Nanobody binder against a DeoR-type HTH domain protein: what each change does at the interface

The target is an HTH deoR-type domain-containing protein from Bacillota, and the sequence used here may be only one domain of it. Helix-turn-helix domains of this type are best known as the DNA-binding parts of bacterial transcription regulators.

Target sequence: MRLLDLIFYLLKCSSKVTIKELAKTFNVSTKTIQRDLDKLSILGIPIIIYRGKDGGVEIDKNYIIAKQVLKQSDYCALITSLYIGEHLSESIHEASLIDKFRLMDPNKCSDIINHLQKRLIIDLPYPNFDLESELCQIINQALDNRAFIKLKINHEMIEVLPISYVLKPEGLCLYCYTGEYLLIQLAHICEANLSSKICTDIIIDYNDNKEKIKFI

The binder is a nanobody, a single antibody domain whose CDR loops usually do most of the binding. Residues are numbered straight along each chain, not by an antibody scheme.

Starting binder: QVQLVESGGGLVQAGGSLKVSCAASGRAVSELNIAWFRQAPGKEREFVSGIKTSGLLEYADSVKGRFTISRDNTKNTVSLQMDSLKPEDTAVYYCAAVADYVDGTDYEEDFDYWGQGTQVTVSS

Folding the sequences together gives this model.
Amino acid sequence: MRLLDLIFYLLKCSSKVTIKELAKTFNVSTKTIQRDLDKLSILGIPIIIYRGKDGGVEIDKNYIIAKQVLKQSDYCALITSLYIGEHLSESIHEASLIDKFRLMDPNKCSDIINHLQKRLIIDLPYPNFDLESELCQIINQALDNRAFIKLKINHEMIEVLPISYVLKPEGLCLYCYTGEYLLIQLAHICEANLSSKICTDIIIDYNDNKEKIKFI
Amino acid sequence: QVQLVESGGGLVQAGGSLKVSCAASGRAVSELNIAWFRQAPGKEREFVSGIKTSGLLEYADSVKGRFTISRDNTKNTVSLQMDSLKPEDTAVYYCAAVADYVDGTDYEEDFDYWGQGTQVTVSS
């Protein structure tokens, strides 16, 4: 466990750390730390040591720790989540992240994927949606800026402050404020345009208000 | 049993770049701990950079961010890319190697095999 703790300690540090400091932190000799760093390097962790009065140890800043830290249950959870996500969102499907995991650890990933495909069928009653669609890009800008948007629904225009997306059995919805709180199905929105209107009211989050929202 | 031959030295202006290479024969560079040392006129030989069989990289603090060591198993060479060179980098650069050591930081006396050296001169 010391080797794993050492990796996480070095990844958390914003600057290089001396071998003496590491020895003190882990309550071992400096020689033990040096041997640990060699073991990490053998395992493929890109360790760099700087010699001198201001020297120290660091991990290459481009290193992403993944395969050697994750246990089997972590892989199962990640792949199951990606499998479900690919059936809900076109942008997740297009990213092909399951295929990237398959390349990293073919045996473990292939077994998990093959098992899921045979046992878990995702058959949802609403069409697949894309949070990166043109409509959602406009909504996302309004969410980021806390700006109102003008929505066209069934030939009518309404001006609302979008607060959050809400995924329901009916599909993806938008929780909004316009003096009252509304829950609008994205499938019913024909157009969206940004507004210059600013909200000065106090806004109630969906989870604190979900029992009394008008669902459109 | 192991022979090391340096190449790539020369004269360069301050701020310039130079690459020195160490070609090994007798053993694969992947089986050797290899280091670069340098000796300026009138000074003691000093460690510059090293690469262990484990892949662990080491640098003297004085060359941090300017020098990069690399290993090419296909050519059986270890190279030192030297960027942003200063007149203080003027020295004879030596490649050194040792097999099968277990502990610690490599000191000059820990290396069994040495090259002849290559001169690097940085003019102002």

The site on the target has two faces. One is a helix carrying K31, Q34, R35, L37, D38, S41 and I42, which mixes positive charge, one acid and some greasy surface. The other is a strand, I47 to R51, greasy at first and ending in a positive charge. K16, G52, D54 and G55 lie in loops at the edge. In the starting model, the binder's CDR2 runs along the target strand. Binder L57, Y59 and D61 pair with it backbone to backbone, L56 reaches the helix, and E58 forms a salt bridge with target R51. CDR3 adds a salt bridge from D103 to target R35.

Structures and outcomes alike come from a prediction model's view of the interface; nothing here has been measured in a lab.

1. The first candidate carries L56→Y and D106→G. In the starting binder, L56 (CDR2) sits against target L37, D38 and I49, while D106 (CDR3) makes a hydrogen bond to R51 through its backbone. Once L56→Y and D106→G are introduced, the binder becomes, by prediction, a weaker binder. The model can't place either new residue with confidence, so there are no new contacts to read. A likely reason is that tyrosine is too bulky for leucine's greasy spot, though the glycine may share the blame. The starting binder remains the incumbent.

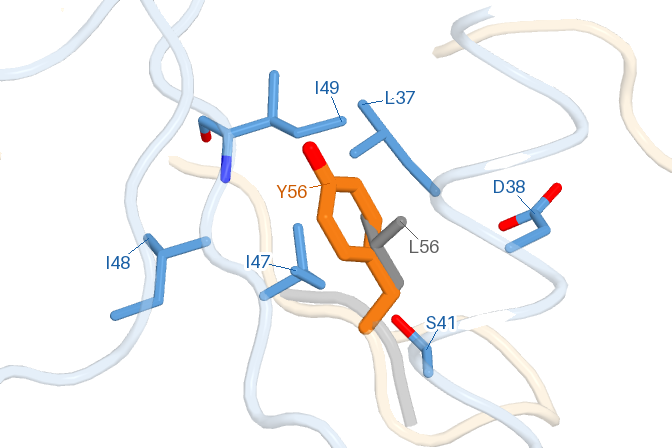
L56→Y near target L37, D38, S41 and I47 to I49, with the old side chain in gray, the new one in orange and the target's residues in blue. Here and below, any dashes link polar atoms that lie close in one sampled model; the text goes by what most predictions agree on, which may be fewer bonds.

2. The next candidate changes two neighbours in CDR3, D103→A and G104→T. D103 holds the salt bridge with target R35, and G104 only grazes Q34. It is through D103→A and G104→T that the binder is modified, and its predicted affinity for the target holds steady. Neither new residue keeps a lasting contact, but T105 next door gains a backbone hydrogen bond to R51. That new bond may make up for the lost charge pair. The incumbent stays.

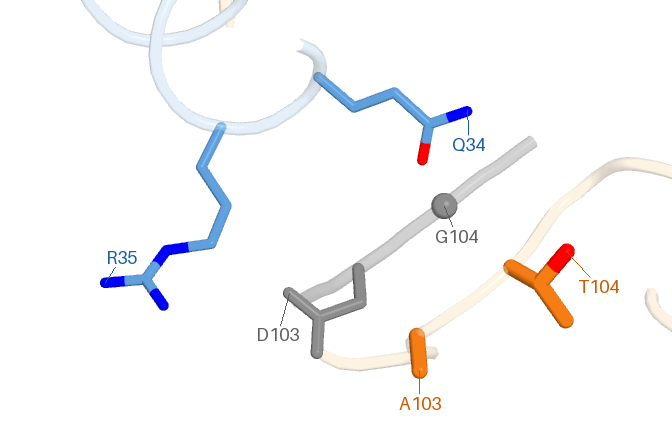
D103→A and G104→T, shown with target Q34 and R35.

3. This candidate makes one change, Y59→M. Y59 (CDR2) lies against target I48 and Y50, and its backbone pairs with I49 and R51. Bottom line on Y59→M: binding is predicted to be unaffected. M59 keeps both backbone bonds and its contact with Y50 but loses I48. Elsewhere, L56 lets go of L37 and D38, and L57 loses its backbone bond with I47. Methionine is also large and greasy, which probably helps it stand in for tyrosine here. With no gain predicted, the incumbent keeps Y59.

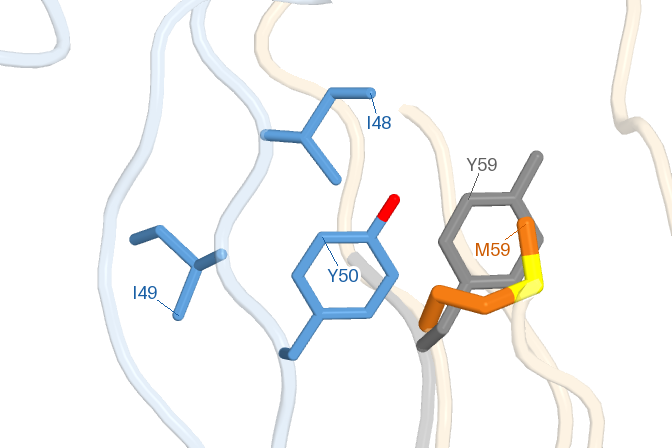
Y59→M beside target I48, I49 and Y50.

4. Two adjacent CDR2 residues change together, L57→V and E58→D. L57 pairs backbone to backbone with target I47 and I49, and E58 forms the salt bridge with R51. Once L57→V and E58→D are made, the binder is expected to grip the target more loosely than the incumbent does. Neither new residue gets a trustworthy position in the model. Both side chains are shorter than the ones they replace, and aspartate may not reach R51 as well as glutamate does. The pair can't be split, and neither change is kept.

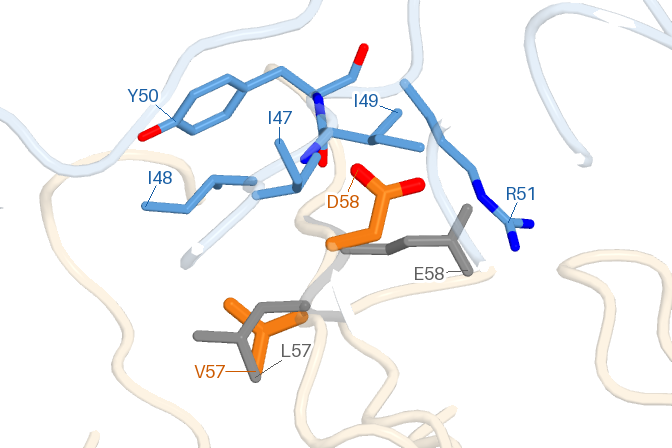
L57→V and E58→D laid onto the earlier pose, with target I47 to R51.

5. Here S54→T joins L57→V. S54 (CDR2) rests against target I42, and L57 again supplies the backbone pairing with I47 and I49. Regarding the target, the S54→T, L57→V variant is predicted to be a worse binder than the incumbent. The modelled positions of T54 and V57 are both uncertain. Both new side chains branch close to the backbone, which may disturb a closely fitted stretch of CDR2. The incumbent is unchanged.

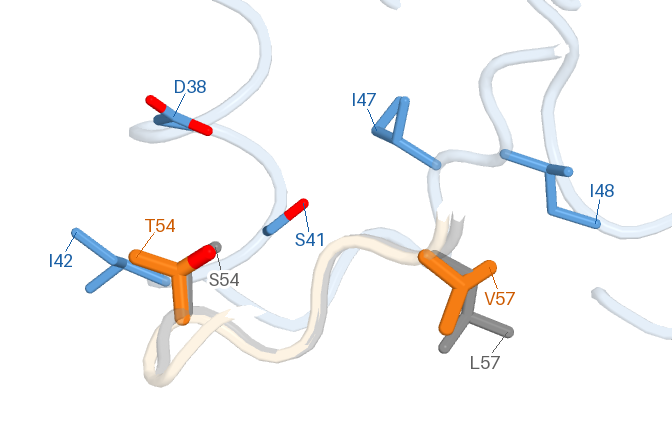
S54→T and L57→V, with target D38, S41, I42, I47 and I48.

6. S54→T appears again, now with K52→E. K52 (CDR2) just grazes target D38, and S54 rests against I42. Once K52→E and S54→T are introduced, the binder becomes a weaker binder, according to the prediction. Again the model offers no dependable placement for either residue. An acid at 52 would face the acid of D38, and like charges repel, which is a plausible cost. Threonine's share remains unknown, and the incumbent stands.

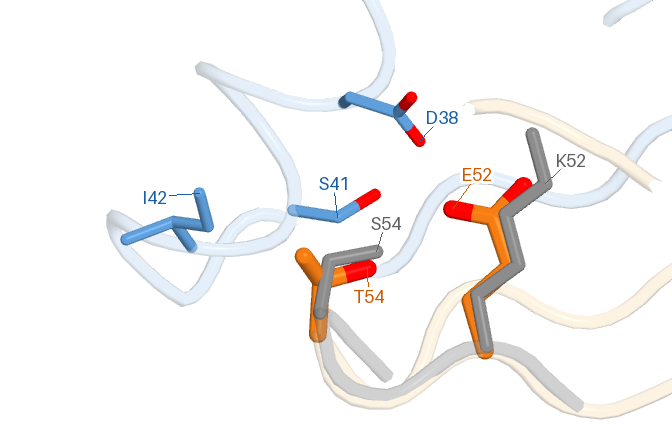
S54→T and K52→E laid onto the earlier pose, with target D38, S41 and I42.

7. L56→Y returns, this time with K52→N. L56 covers target L37, D38 and I49, and K52 lies at the edge of D38. It is through K52→N and L56→Y that the binder is modified, and its predicted affinity for the target falls. Where N52 and Y56 would sit is unclear. The result is in keeping with tyrosine being too large at 56, but asparagine also removes a positive charge near D38. Neither change is carried forward.

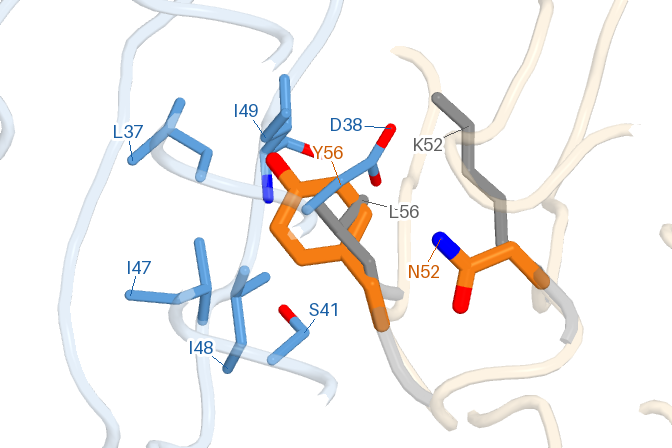
L56→Y and K52→N laid onto the earlier pose, with target L37, D38, S41 and I47 to I49.

8. Position 59 is tested alone again, with Y59→E. Y59 still lies against target I48 and Y50 and pairs by its backbone with I49 and R51. Bottom line on Y59→E: poorer binding is predicted. The model doesn't settle on a pose for E59. A charged side chain is a poor match for greasy I48, whereas the uncharged methionine was tolerated in the same place. The incumbent keeps Y59.

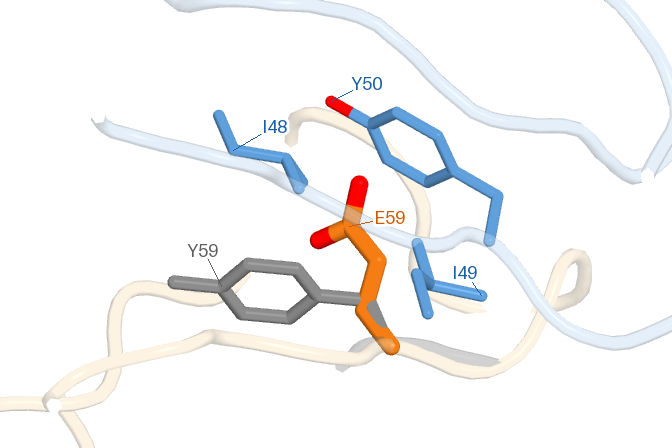
Y59→E laid onto the earlier pose, beside target I48, I49 and Y50.

9. Attention moves to CDR3 with V98→T and T105→Q. V98 has no lasting contact with the target, and T105 lies against R51. Once V98→T and T105→Q are made, the binder is expected to grip the target more tightly than the incumbent does. Yet the contacts hardly move: T98 still touches nothing, Q105 still lies against R51, and L56 loses its contact with D38. They don't explain the gain, and the two changes can't be credited separately. Both are carried forward, so the incumbent now has T98 and Q105.

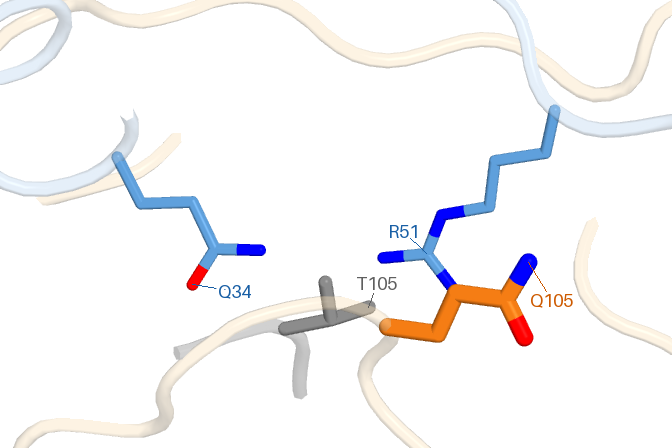
T105→Q, with target Q34 and R51.

10. Back in CDR2, this candidate combines K52→R and E58→D. K52 grazes target D38, and E58 holds the salt bridge with R51. Regarding the target, the K52→R, E58→D variant is predicted to be a far worse binder than the incumbent. No reliable pose emerges for either residue. Both changes keep the charge, so side-chain size is the likelier problem, perhaps the shorter reach of aspartate toward R51. The incumbent stays as it is.

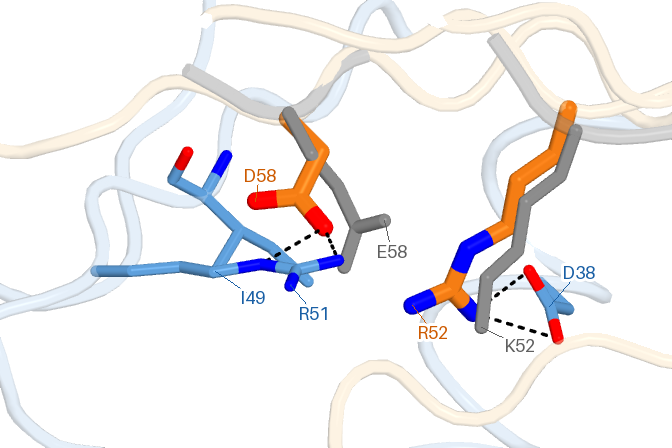
E58→D and K52→R, with target D38, I49 and R51.

11. One residue changes here, Q105→L. Q105 (CDR3) lies against target R51. Once Q105→L is introduced, the binder becomes, by prediction, a much tighter binder. Surprisingly, L105 has no lasting contact with the target at all. The gains lie elsewhere: E58 now also touches I49, the side chain of D61 hydrogen-bonds to the backbone of D54, and D103 rests against K31. The benefit may therefore be indirect, but the contacts don't show how. L105 joins the incumbent.

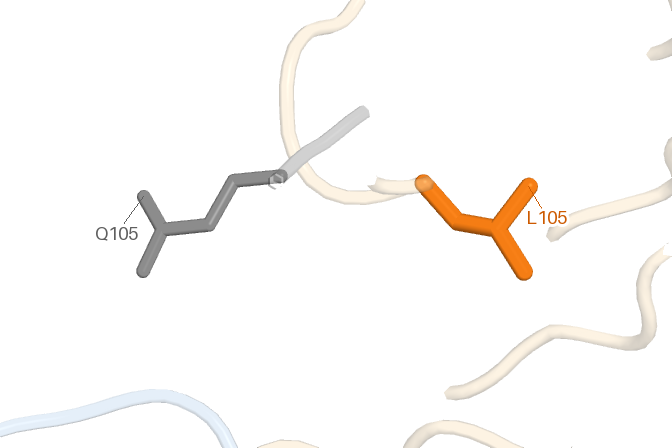
Q105→L, with the old binder laid onto the new pose and no target residue close enough to be drawn.

12. The next pair is K52→S and E58→P. In the new incumbent, K52 forms a salt bridge with target D38, while E58 touches I49 and keeps its salt bridge with R51. It is through K52→S and E58→P that the binder is modified, and its predicted affinity for the target falls sharply. The model is unsure of both new residues. Neither serine nor proline carries a charge, so both salt bridges would be lost, which fits the size of the drop. K52 and E58 stay.

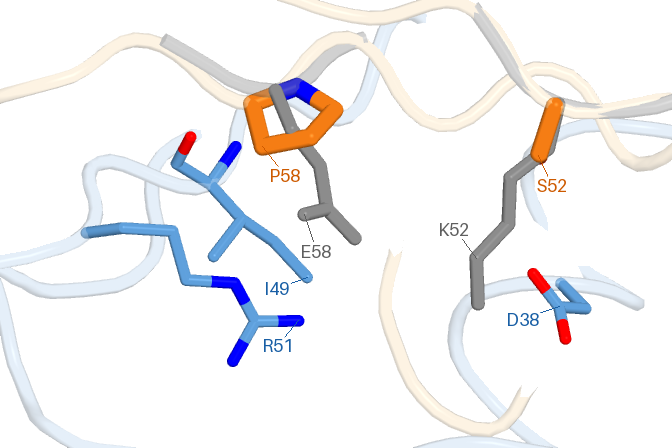
E58→P and K52→S laid onto the earlier pose, with target D38, I49 and R51.

13. This candidate pairs L56→V with D103→E. L56 now sits against target L37, I47 and I49, and D103 rests against K31. Bottom line on L56→V and D103→E: binding is predicted to be unaffected. V56 keeps I47 and I49, loses L37, and gains a backbone hydrogen bond to S41, as does S54. E103 stays against K31 and adds a salt bridge with it. Valine is smaller but still greasy, so much of the old contact can survive. The incumbent keeps L56 and D103.

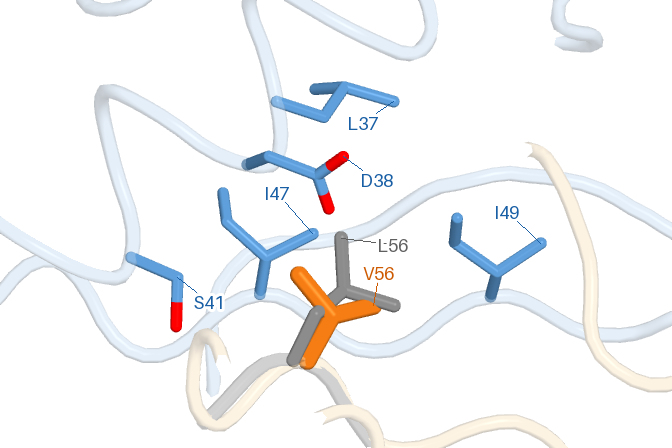
L56→V, with target L37, D38, S41, I47 and I49.

14. K52→Y and L56→R come together. K52 holds its salt bridge with target D38, and L56 covers L37, I47 and I49. Once K52→Y and L56→R are made, the binder is expected to grip the target far more loosely than the incumbent does. Neither residue can be positioned with any assurance. Arginine would put a charge among greasy residues, while tyrosine gives up the charge that pairs with D38. Either could hurt, and the pair doesn't say which matters more. The incumbent is unchanged.

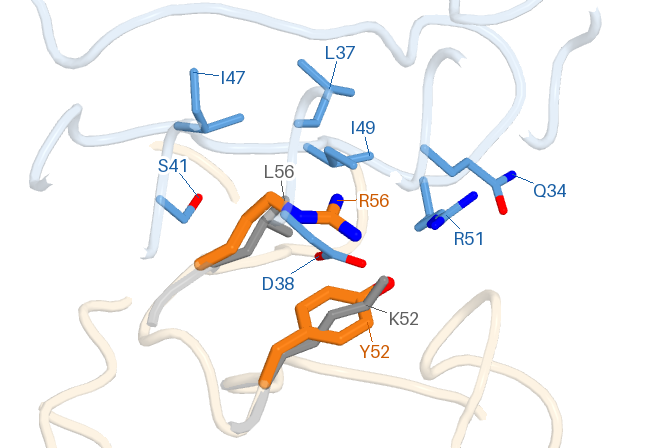
L56→R and K52→Y laid onto the earlier pose, with target Q34, L37, D38, S41, I47, I49 and R51.

15. Two CDR2 residues become aromatic, L57→F and E58→Y. L57 pairs by backbone with target I47 and I49 and touches I48, while E58 touches I49 and bridges to R51. Regarding the target, the L57→F, E58→Y variant is predicted to be a far worse binder than the incumbent. This time the pose is clear, and F57 keeps every contact of L57. Y58 touches I49 and R51 and hydrogen-bonds to Q34. D61 swaps its bond to D54 for a salt bridge with K16, and D106 forms one with R51. Losing the charge at 58 may matter, but these contacts don't account for so large a drop. Neither change is kept.

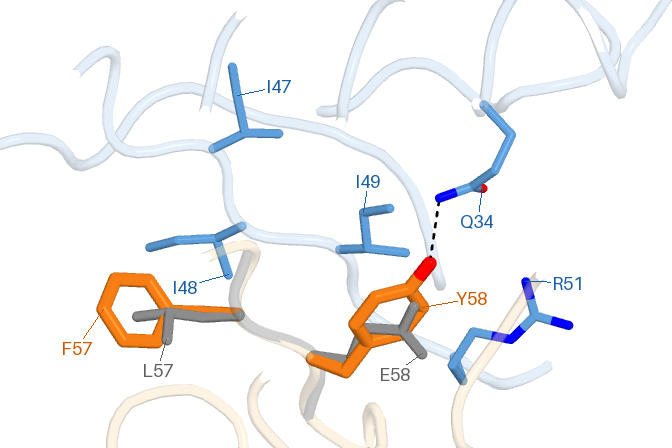
L57→F and E58→Y, with target Q34, I47 to I49 and R51.

16. A single CDR3 change follows, Y101→R. Y101 makes only slight contact with target R35 and D38. Once Y101→R is introduced, the binder becomes neither a tighter nor a weaker binder, as far as the model can tell. R101 ends up close to R35, a like charge that should be unwelcome. The old contact was slight, which may be why so little changes. The incumbent keeps Y101.

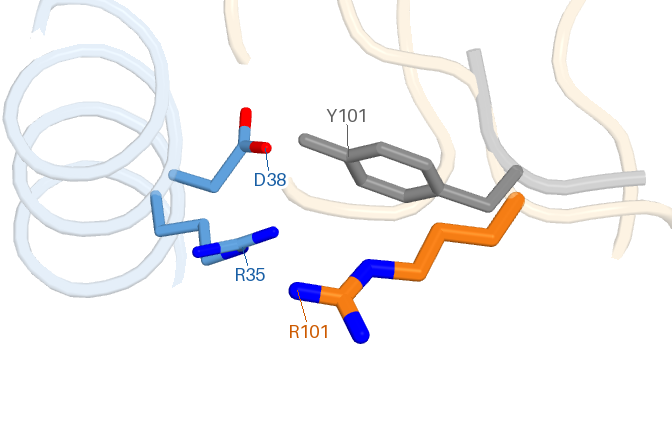
Y101→R, with target R35 and D38.

17. The last candidate carries D103→Y and Y107→P, both in CDR3. D103 rests against target K31, and Y107 has no lasting contact. It is through D103→Y and Y107→P that the binder is modified, and its predicted affinity for the target rises. Y103 now lies against K31, Q34 and R35 and hydrogen-bonds to R35, while P107 still touches nothing. K52 also settles against D38. Tyrosine's larger surface is a reasonable explanation, but proline's part was never tested separately. Both changes are carried forward.

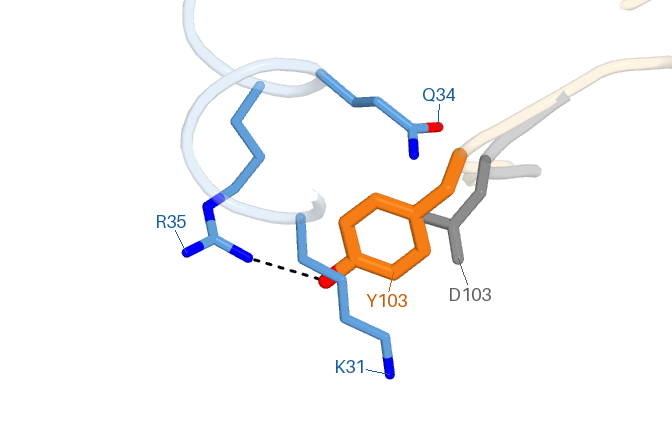
D103→Y, with target K31, Q34 and R35.

That last incumbent is the best design overall, and it is predicted to bind far better than the starting binder. It differs by V98→T, D103→Y, T105→L (by way of glutamine) and Y107→P, all in CDR3.

Final binder: QVQLVESGGGLVQAGGSLKVSCAASGRAVSELNIAWFRQAPGKEREFVSGIKTSGLLEYADSVKGRFTISRDNTKNTVSLQMDSLKPEDTAVYYCAATADYVYGLDPEEDFDYWGQGTQVTVSS

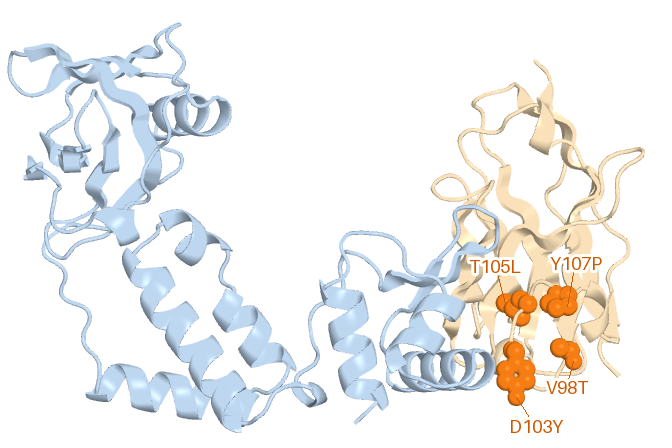
The whole final complex, with the target in pale blue, the binder in pale orange, and the side chains that differ from the start as orange spheres.

What this target wants from a binder, as far as the predictions go, is a CDR2 that stays close to the original. Binder L57, Y59 and D61 pair with the target strand through their backbones, and the side chains between and around them look hard to replace. Position 58 favors glutamate, which pairs with R51; aspartate, proline and tyrosine all did worse, though always beside a second change. Position 52 favors lysine near D38, with the same caveat, and an acid there looks especially unwise. Position 56 favors a greasy side chain of modest size: valine held level, while tyrosine and arginine came with losses. Leucine at 57 and serine at 54 are the safest choices, although their replacements were never tested alone. Position 59 accepts tyrosine or methionine but not glutamate, and here single changes make the case.

CDR3 has more freedom. At 103, facing K31 and R35, alanine and glutamate held level in their pairs, and tyrosine came with a gain it shares with P107. Position 101 tolerates either tyrosine or arginine. Leucine at 105 is clearly favored over glutamine, even though it doesn't touch the target, a reminder that a contact list can miss what the model rewards. The predictions therefore favor leaving the CDR2 pairing alone, keeping its charges opposite D38 and R51, and looking for improvement in CDR3.